Interviewer: A glutamate on one of the target's helices sits right against the starting nanobody's CDR2 loop. The target is 4a-hydroxytetrahydrobiopterin dehydratase from Flavobacteriales.

Target sequence: MISWKVKNDYLVKTFELSSFTECVDLLNEVTDIAEELQHHPDVSIKDYKYITFKLRTHDADAVTDQDWQLAKAIDDLQRSLS

Starting nanobody: QVQLVEYGGGSVQAGGYLRLSCVASGSIFKLHVMGWYRQAPGKERELVASIFSRGITKYADSVKGRFTISRDNAKNTVYLQMNSLKPEDTAVYYCAAVTFVYGSKEYWGQGTQVTVSS

Structure prediction before any mutation:
Amino acid sequence: MISWKVKNDYLVKTFELSSFTECVDLLNEVTDIAEELQHHPDVSIKDYKYITFKLRTHDADAVTDQDWQLAKAIDDLQRSLS
Amino acid sequence: QVQLVEYGGGSVQAGGYLRLSCVASGSIFKLHVMGWYRQAPGKERELVASIFSRGITKYADSVKGRFTISRDNAKNTVYLQMNSLKPEDTAVYYCAAVTFVYGSKEYWGQGTQVTVSS
């Protein structure tokens, strides 16, 4: 959790991966978690190897425990992939 | 309660093949990772192969090209096709599964013996 940062009412983390394929692979696996939780991140991939997730609870117009739940799941998933 | 049950273990001569399957029951959540570990006598348990829900696979170097992992998400079942078996593949093979929704949880089967004789 210390690697996720709160910026402008978003919970944000950028992962540096080995390739564009790995960024897409991580995003694909996050899809199942996001659909199960019914909570979806904003996502960007830059410079082929940097994927950024931005999390926010739209109804609350803020970062909530639901965002932190998704953040933890993304971290655990990436750990299993690597 | 989530239960994993392994099938397909047994004895075979070197150069032969076996197919393991593992059926998961009782899970409310998707099992995001399913896989196989093995433990030979006097050795630590090691990852053999894993497969993610969207199809990404990982293999131990010692089995690449000989073993193939696959899964059927509708049946919550994972398979391990083991070809060109060697005596050093002799071990207890354990099915494992992981979910990441609502915290990470890890599940293990009881194990099935695979014996490869010269």

Numbering is sequential along each chain. What surrounds that glutamate?

Designer: It is E29, part of an acidic stretch of the target with D25, D32 and E36. Nearby lies a hydrophobic patch of I33, L37, A73, L77 and L81. The structures here are models, so every effect on binding is a prediction, not a measurement. Each variant changes the nanobody and is compared with the reference, the best design so far.

Interviewer: Take F52L/R54D/F100V, spanning CDR2 and CDR3.

Designer: It is predicted to bind far worse, with no reliable pose. In the reference, F52 and F100 cover much of the target's hydrophobic patch, and R54 forms a salt bridge with target D32. Shrinking both rings while placing an acid beside acids could all hurt, but the effects can't be separated.

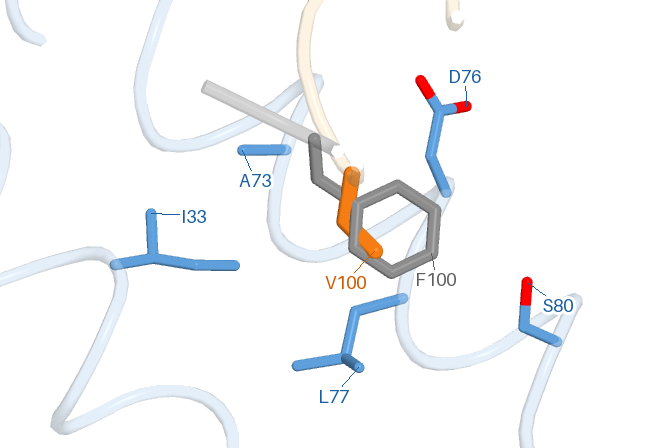
F100V overlaid on the earlier pose near target I33, A73, D76, L77 and S80, with the old side chain gray, the new orange and the target blue. These views use one predicted model apiece and draw its polar contacts as dashes; the text follows the consensus of the predictions, so the two can differ.

Interviewer: What about H32Y, in CDR1?

Designer: That ranks lower. The histidine rests on target I33 and hydrogen-bonds to E36, while tyrosine finds no lasting contact. The binder's K30 also loses its hold on target D32 and E36, which L31 now touches. The larger ring probably displaces the loop.

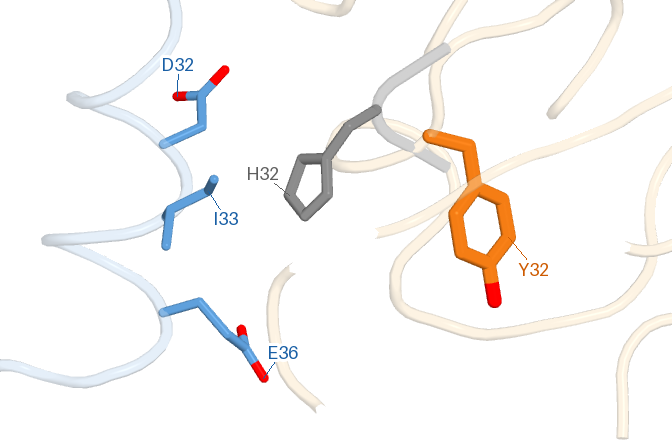
H32Y with target D32, I33 and E36.

Interviewer: And Y102F, in CDR3?

Designer: The change is predicted to be neutral. Either ring lies against target L37 and Q69, so the hydroxyl seems dispensable.

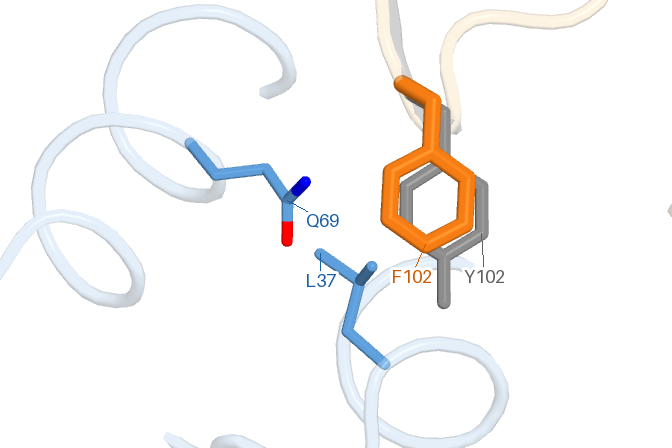
Y102F with target L37 and Q69.

Interviewer: How does F100W fare?

Designer: It is expected to reduce affinity. Tryptophan keeps target A73, D76 and L77 but trades I33 for S80. The binder's Y102 leaves target Q69, and S104 loses its hydrogen bond to target D76, suggesting that the extra bulk shifts CDR3.

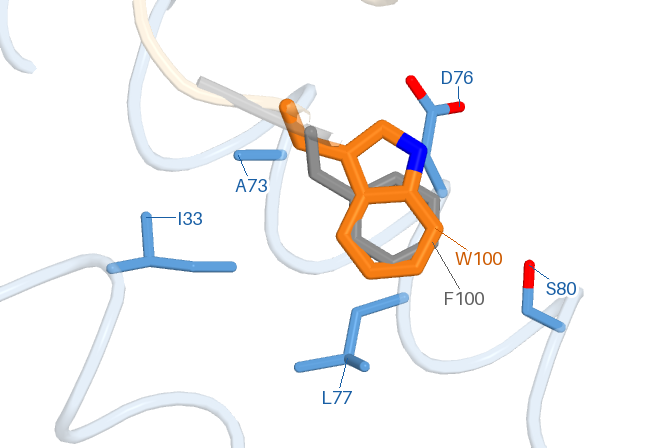
F100W with target I33, A73, D76, L77 and S80.

Interviewer: What happens with F52L/I56F/Y102F?

Designer: Together they are predicted to destabilize the complex. L52 and F56 keep their predecessors' partners, and CDR2 gains backbone hydrogen bonds to target E29. However, F102 loses target L37, and the binder's K58 loses its bonds to the backbone of target S80 and L81. Since Y102F alone is neutral, the CDR2 changes are the likelier cause.

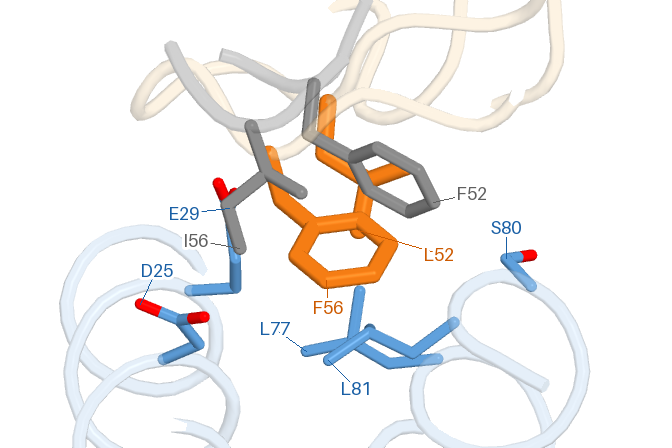
F52L and I56F with target D25, E29, L77, S80 and L81.

Interviewer: And I56L, in CDR2?

Designer: It ranks about level with the reference. Leucine, similar in size and chemistry, still meets target D25, E29 and L81. An added backbone hydrogen bond to E29 brings no evident gain.

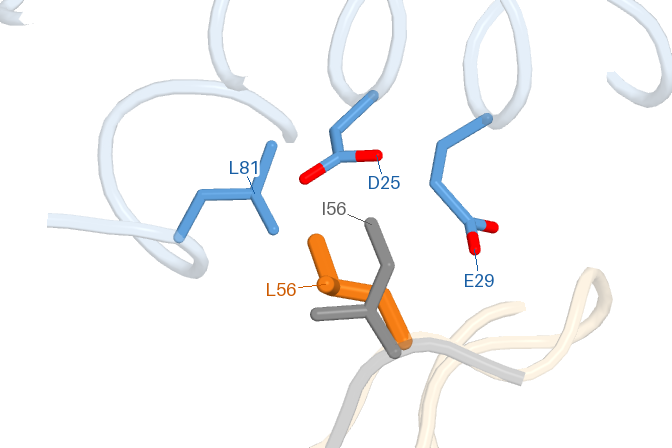
I56L with target D25, E29 and L81.

Interviewer: What does V101A do in CDR3?

Designer: It is expected to enhance affinity and becomes the reference. Alanine keeps valine's contacts with target E36 and L37 and adds a backbone hydrogen bond to Q69, while the binder's Y102 now reaches target E36. The smaller side chain may let the loop settle closer.

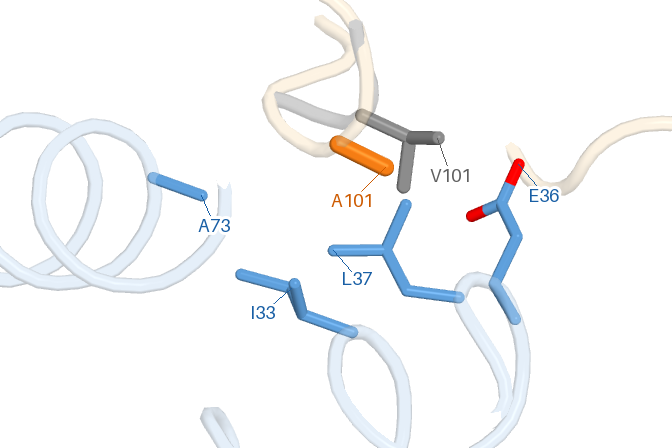
V101A with target I33, E36, L37 and A73.

Interviewer: What about R54A, in CDR2?

Designer: This variant is predicted to bind better and is carried forward. Alanine gives up arginine's salt bridge with target D32 and its contact with T31, but stays against N28 and E29. The backbones of the binder's G55 and I56 gain hydrogen bonds to target E29. That salt bridge may not repay the cost of holding a long, flexible side chain in place.

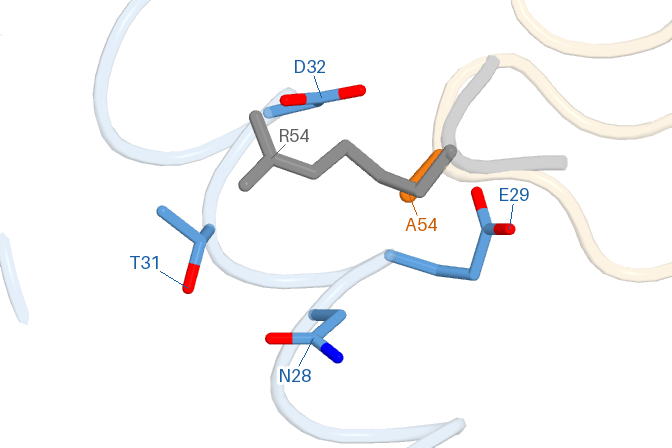
R54A with target N28, E29, T31 and D32.

Interviewer: And F29S, in CDR1?

Designer: Predicted binding is essentially unchanged, so the reference stays. Both side chains only graze target E36, and a new contact between the binder's H32 and target L77 makes no apparent difference.

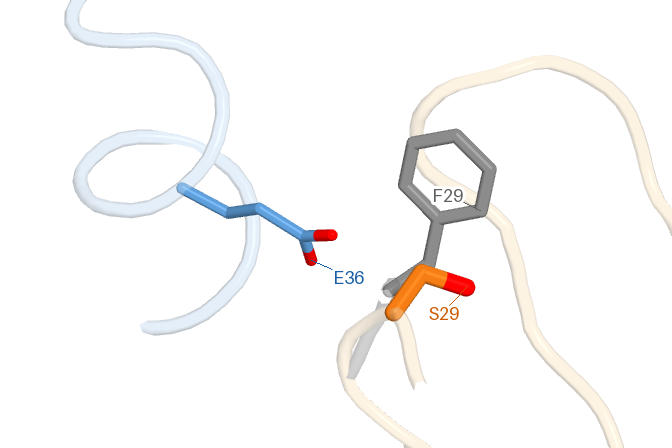
F29S with target E36.

Interviewer: How about F29S/H32N/A54H?

Designer: The combination ranks higher and takes over as the reference. S29 now hydrogen-bonds to target E36. N32 gives up histidine's hydrogen bond to target E29 and only skims the surface. H54 adds hydrogen bonds to target D32 and the N28 backbone, though neighboring CDR2 residues lose backbone bonds to target E29. This variant alone can't assign the credit.

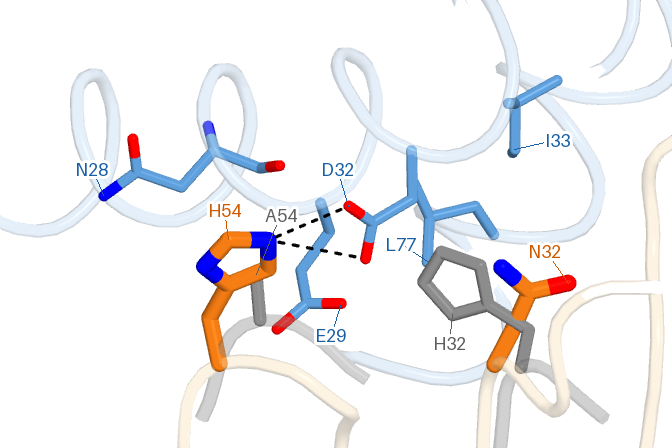
A54H and H32N with target N28, E29, D32, I33 and L77.

Interviewer: What does F100W do in this background?

Designer: It is predicted to be deleterious here too. Tryptophan reaches the same target residues as phenylalanine, including I33, yet the binder's S104 again loses its bond to target D76. The larger ring seems to disturb its own loop.

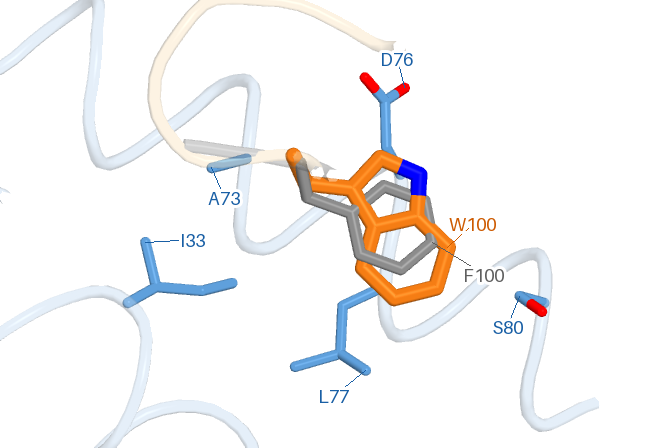
F100W with target I33, A73, D76, L77 and S80.

Interviewer: And H54A?

Designer: It is predicted to be neutral, so H54 stays. Alanine loses the hydrogen bonds to target D32 and N28, while the binder's S53 regains a backbone bond to target E29. Histidine therefore seems unnecessary for the earlier gain. With F29S neutral alone, that points to H32N, possibly working with S29.

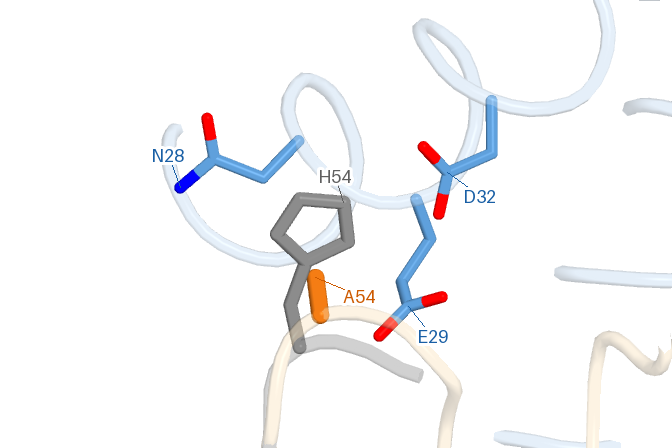
H54A with target N28, E29 and D32.

Interviewer: What about S29R/H54S/I56V?

Designer: That set is predicted to bind worse. R29 turns serine's hydrogen bond with target E36 into a salt bridge, but the binder's K30 loses its backbone bond there. S54 bonds to target E29 while leaving N28 and D32, and V56 no longer reaches target L81. These losses may outweigh the new charge pair, though no change is isolated.

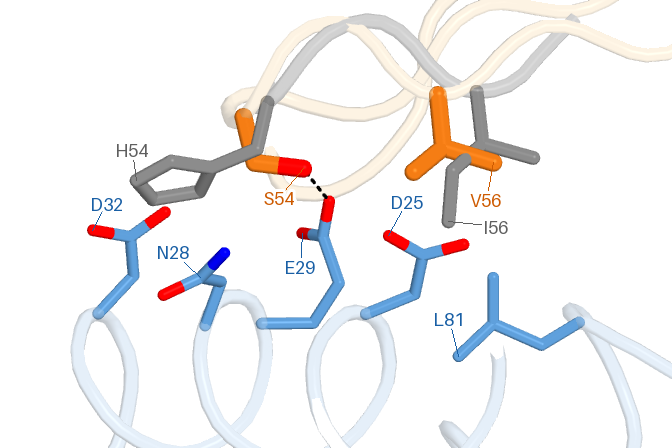
H54S and I56V with target D25, N28, E29, D32 and L81.

Interviewer: How does F100P fare?

Designer: It is predicted to destabilize the complex severely. Proline keeps target I33, A73 and L77 but loses D76 and S80. The binder's A101 loses its bond to target Q69, and S29 and K30 lose theirs to target E36, although Y102 gains one there. Proline covers less surface and probably reshapes the loop.

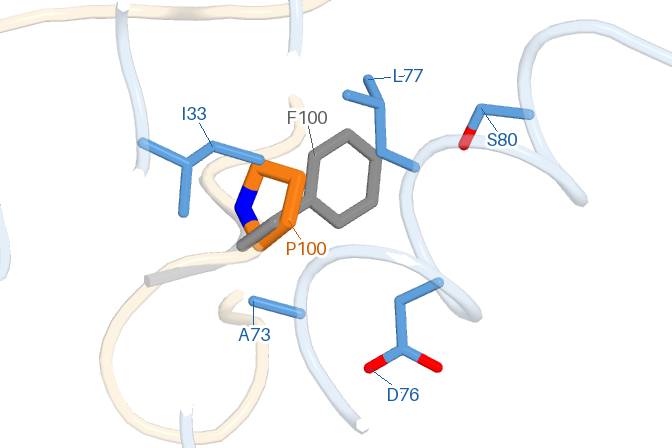
F100P with target I33, A73, D76, L77 and S80.

Interviewer: And N32K, in CDR1?

Designer: It is expected to reduce affinity sharply. Where asparagine hardly touches, lysine presses against target I33 and forms salt bridges with E29 and D32. Those look attractive, but the binder's K30 loses its packing against target D32 and its backbone bond to E36. As with tyrosine, a bigger residue here seems to unseat K30.

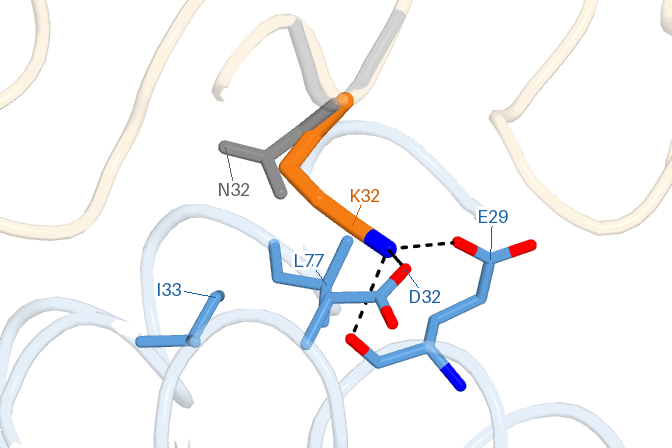
N32K with target E29, D32, I33 and L77.

Interviewer: What about N32H/I56S/S104T, with a change in each CDR?

Designer: The variant ranks far lower. H32 regains its starting contacts with target I33 and E36, and T104 keeps the bond to target D76. S56 largely loses isoleucine's packing on target D25 and L81, and the binder's K58 also lets go of L81. Uncovering that leucine is a plausible cause, but undoing H32N may contribute.

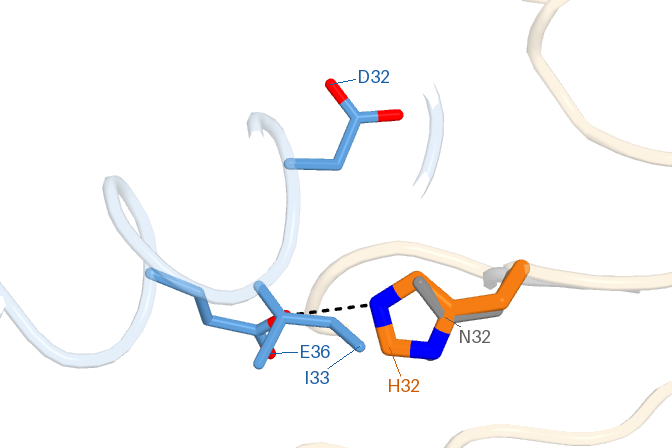
N32H with target D32, I33 and E36.

Interviewer: And K58D, in CDR2?

Designer: It is predicted to be strongly deleterious, and no dependable pose emerges. Lysine hydrogen-bonds to the backbone of target S80, L81 and S82, where a helix ends and exposed carbonyl oxygens typically favor a positive charge. Aspartate is shorter and negative, so it probably can neither reach nor satisfy them.

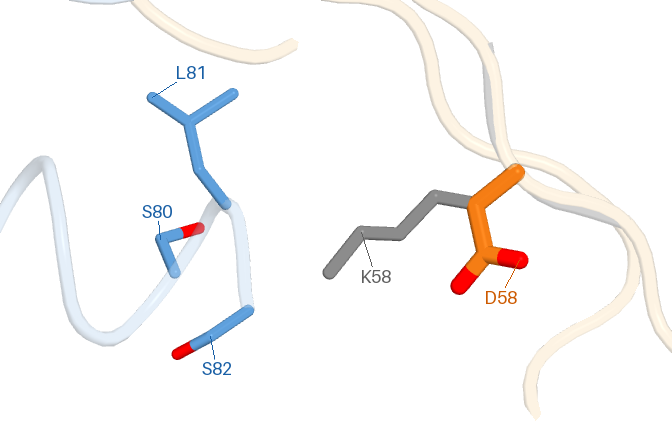
K58D overlaid on the earlier pose near target S80, L81 and S82.

Interviewer: Which design comes out best overall?

Designer: The one carrying F29S/H32N/R54H/V101A relative to the start. It is predicted to bind far better than the starting nanobody, with a confidently modeled interface.

Final sequence: QVQLVEYGGGSVQAGGYLRLSCVASGSISKLNVMGWYRQAPGKERELVASIFSHGITKYADSVKGRFTISRDNAKNTVYLQMNSLKPEDTAVYYCAAVTFAYGSKEYWGQGTQVTVSS

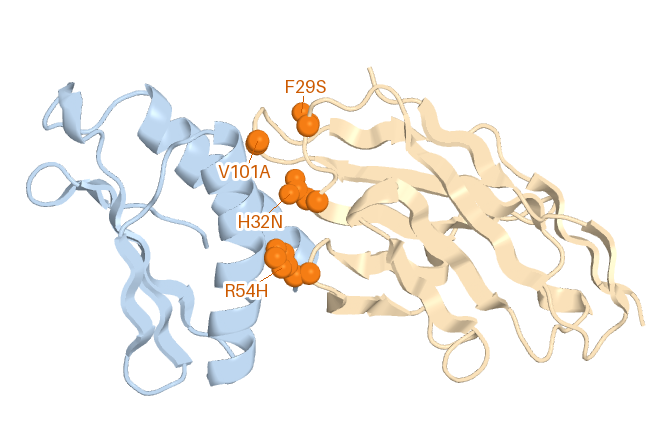
The final complex, with the target pale blue, the binder pale orange and side chains that differ from the start as orange spheres.

Interviewer: So what does this target want from a binder?

Designer: The predictions favor hydrophobic cover for its helices: F100 over target I33, A73 and L77, F52 over L77 and L81, and isoleucine or leucine at binder position 56 beside L81. In CDR3, they prefer alanine to valine at 101 and accept tyrosine or phenylalanine at 102. Polar anchors surround this core, with K58 at the target's helix end, K30 at target D32 and E36, S53 at target E29 and D32, and S104 at target D76.

Elsewhere along the acidic stretch, they favor modest side chains: alanine or histidine at binder position 54, and probably asparagine at 32, with serine accepted at 29. They disfavor tryptophan or proline at 100, tyrosine or lysine at 32, and aspartate at 58. Acidic as this surface is, an extra salt bridge is no assurance of better predicted binding, especially when it disturbs a neighbor's contacts.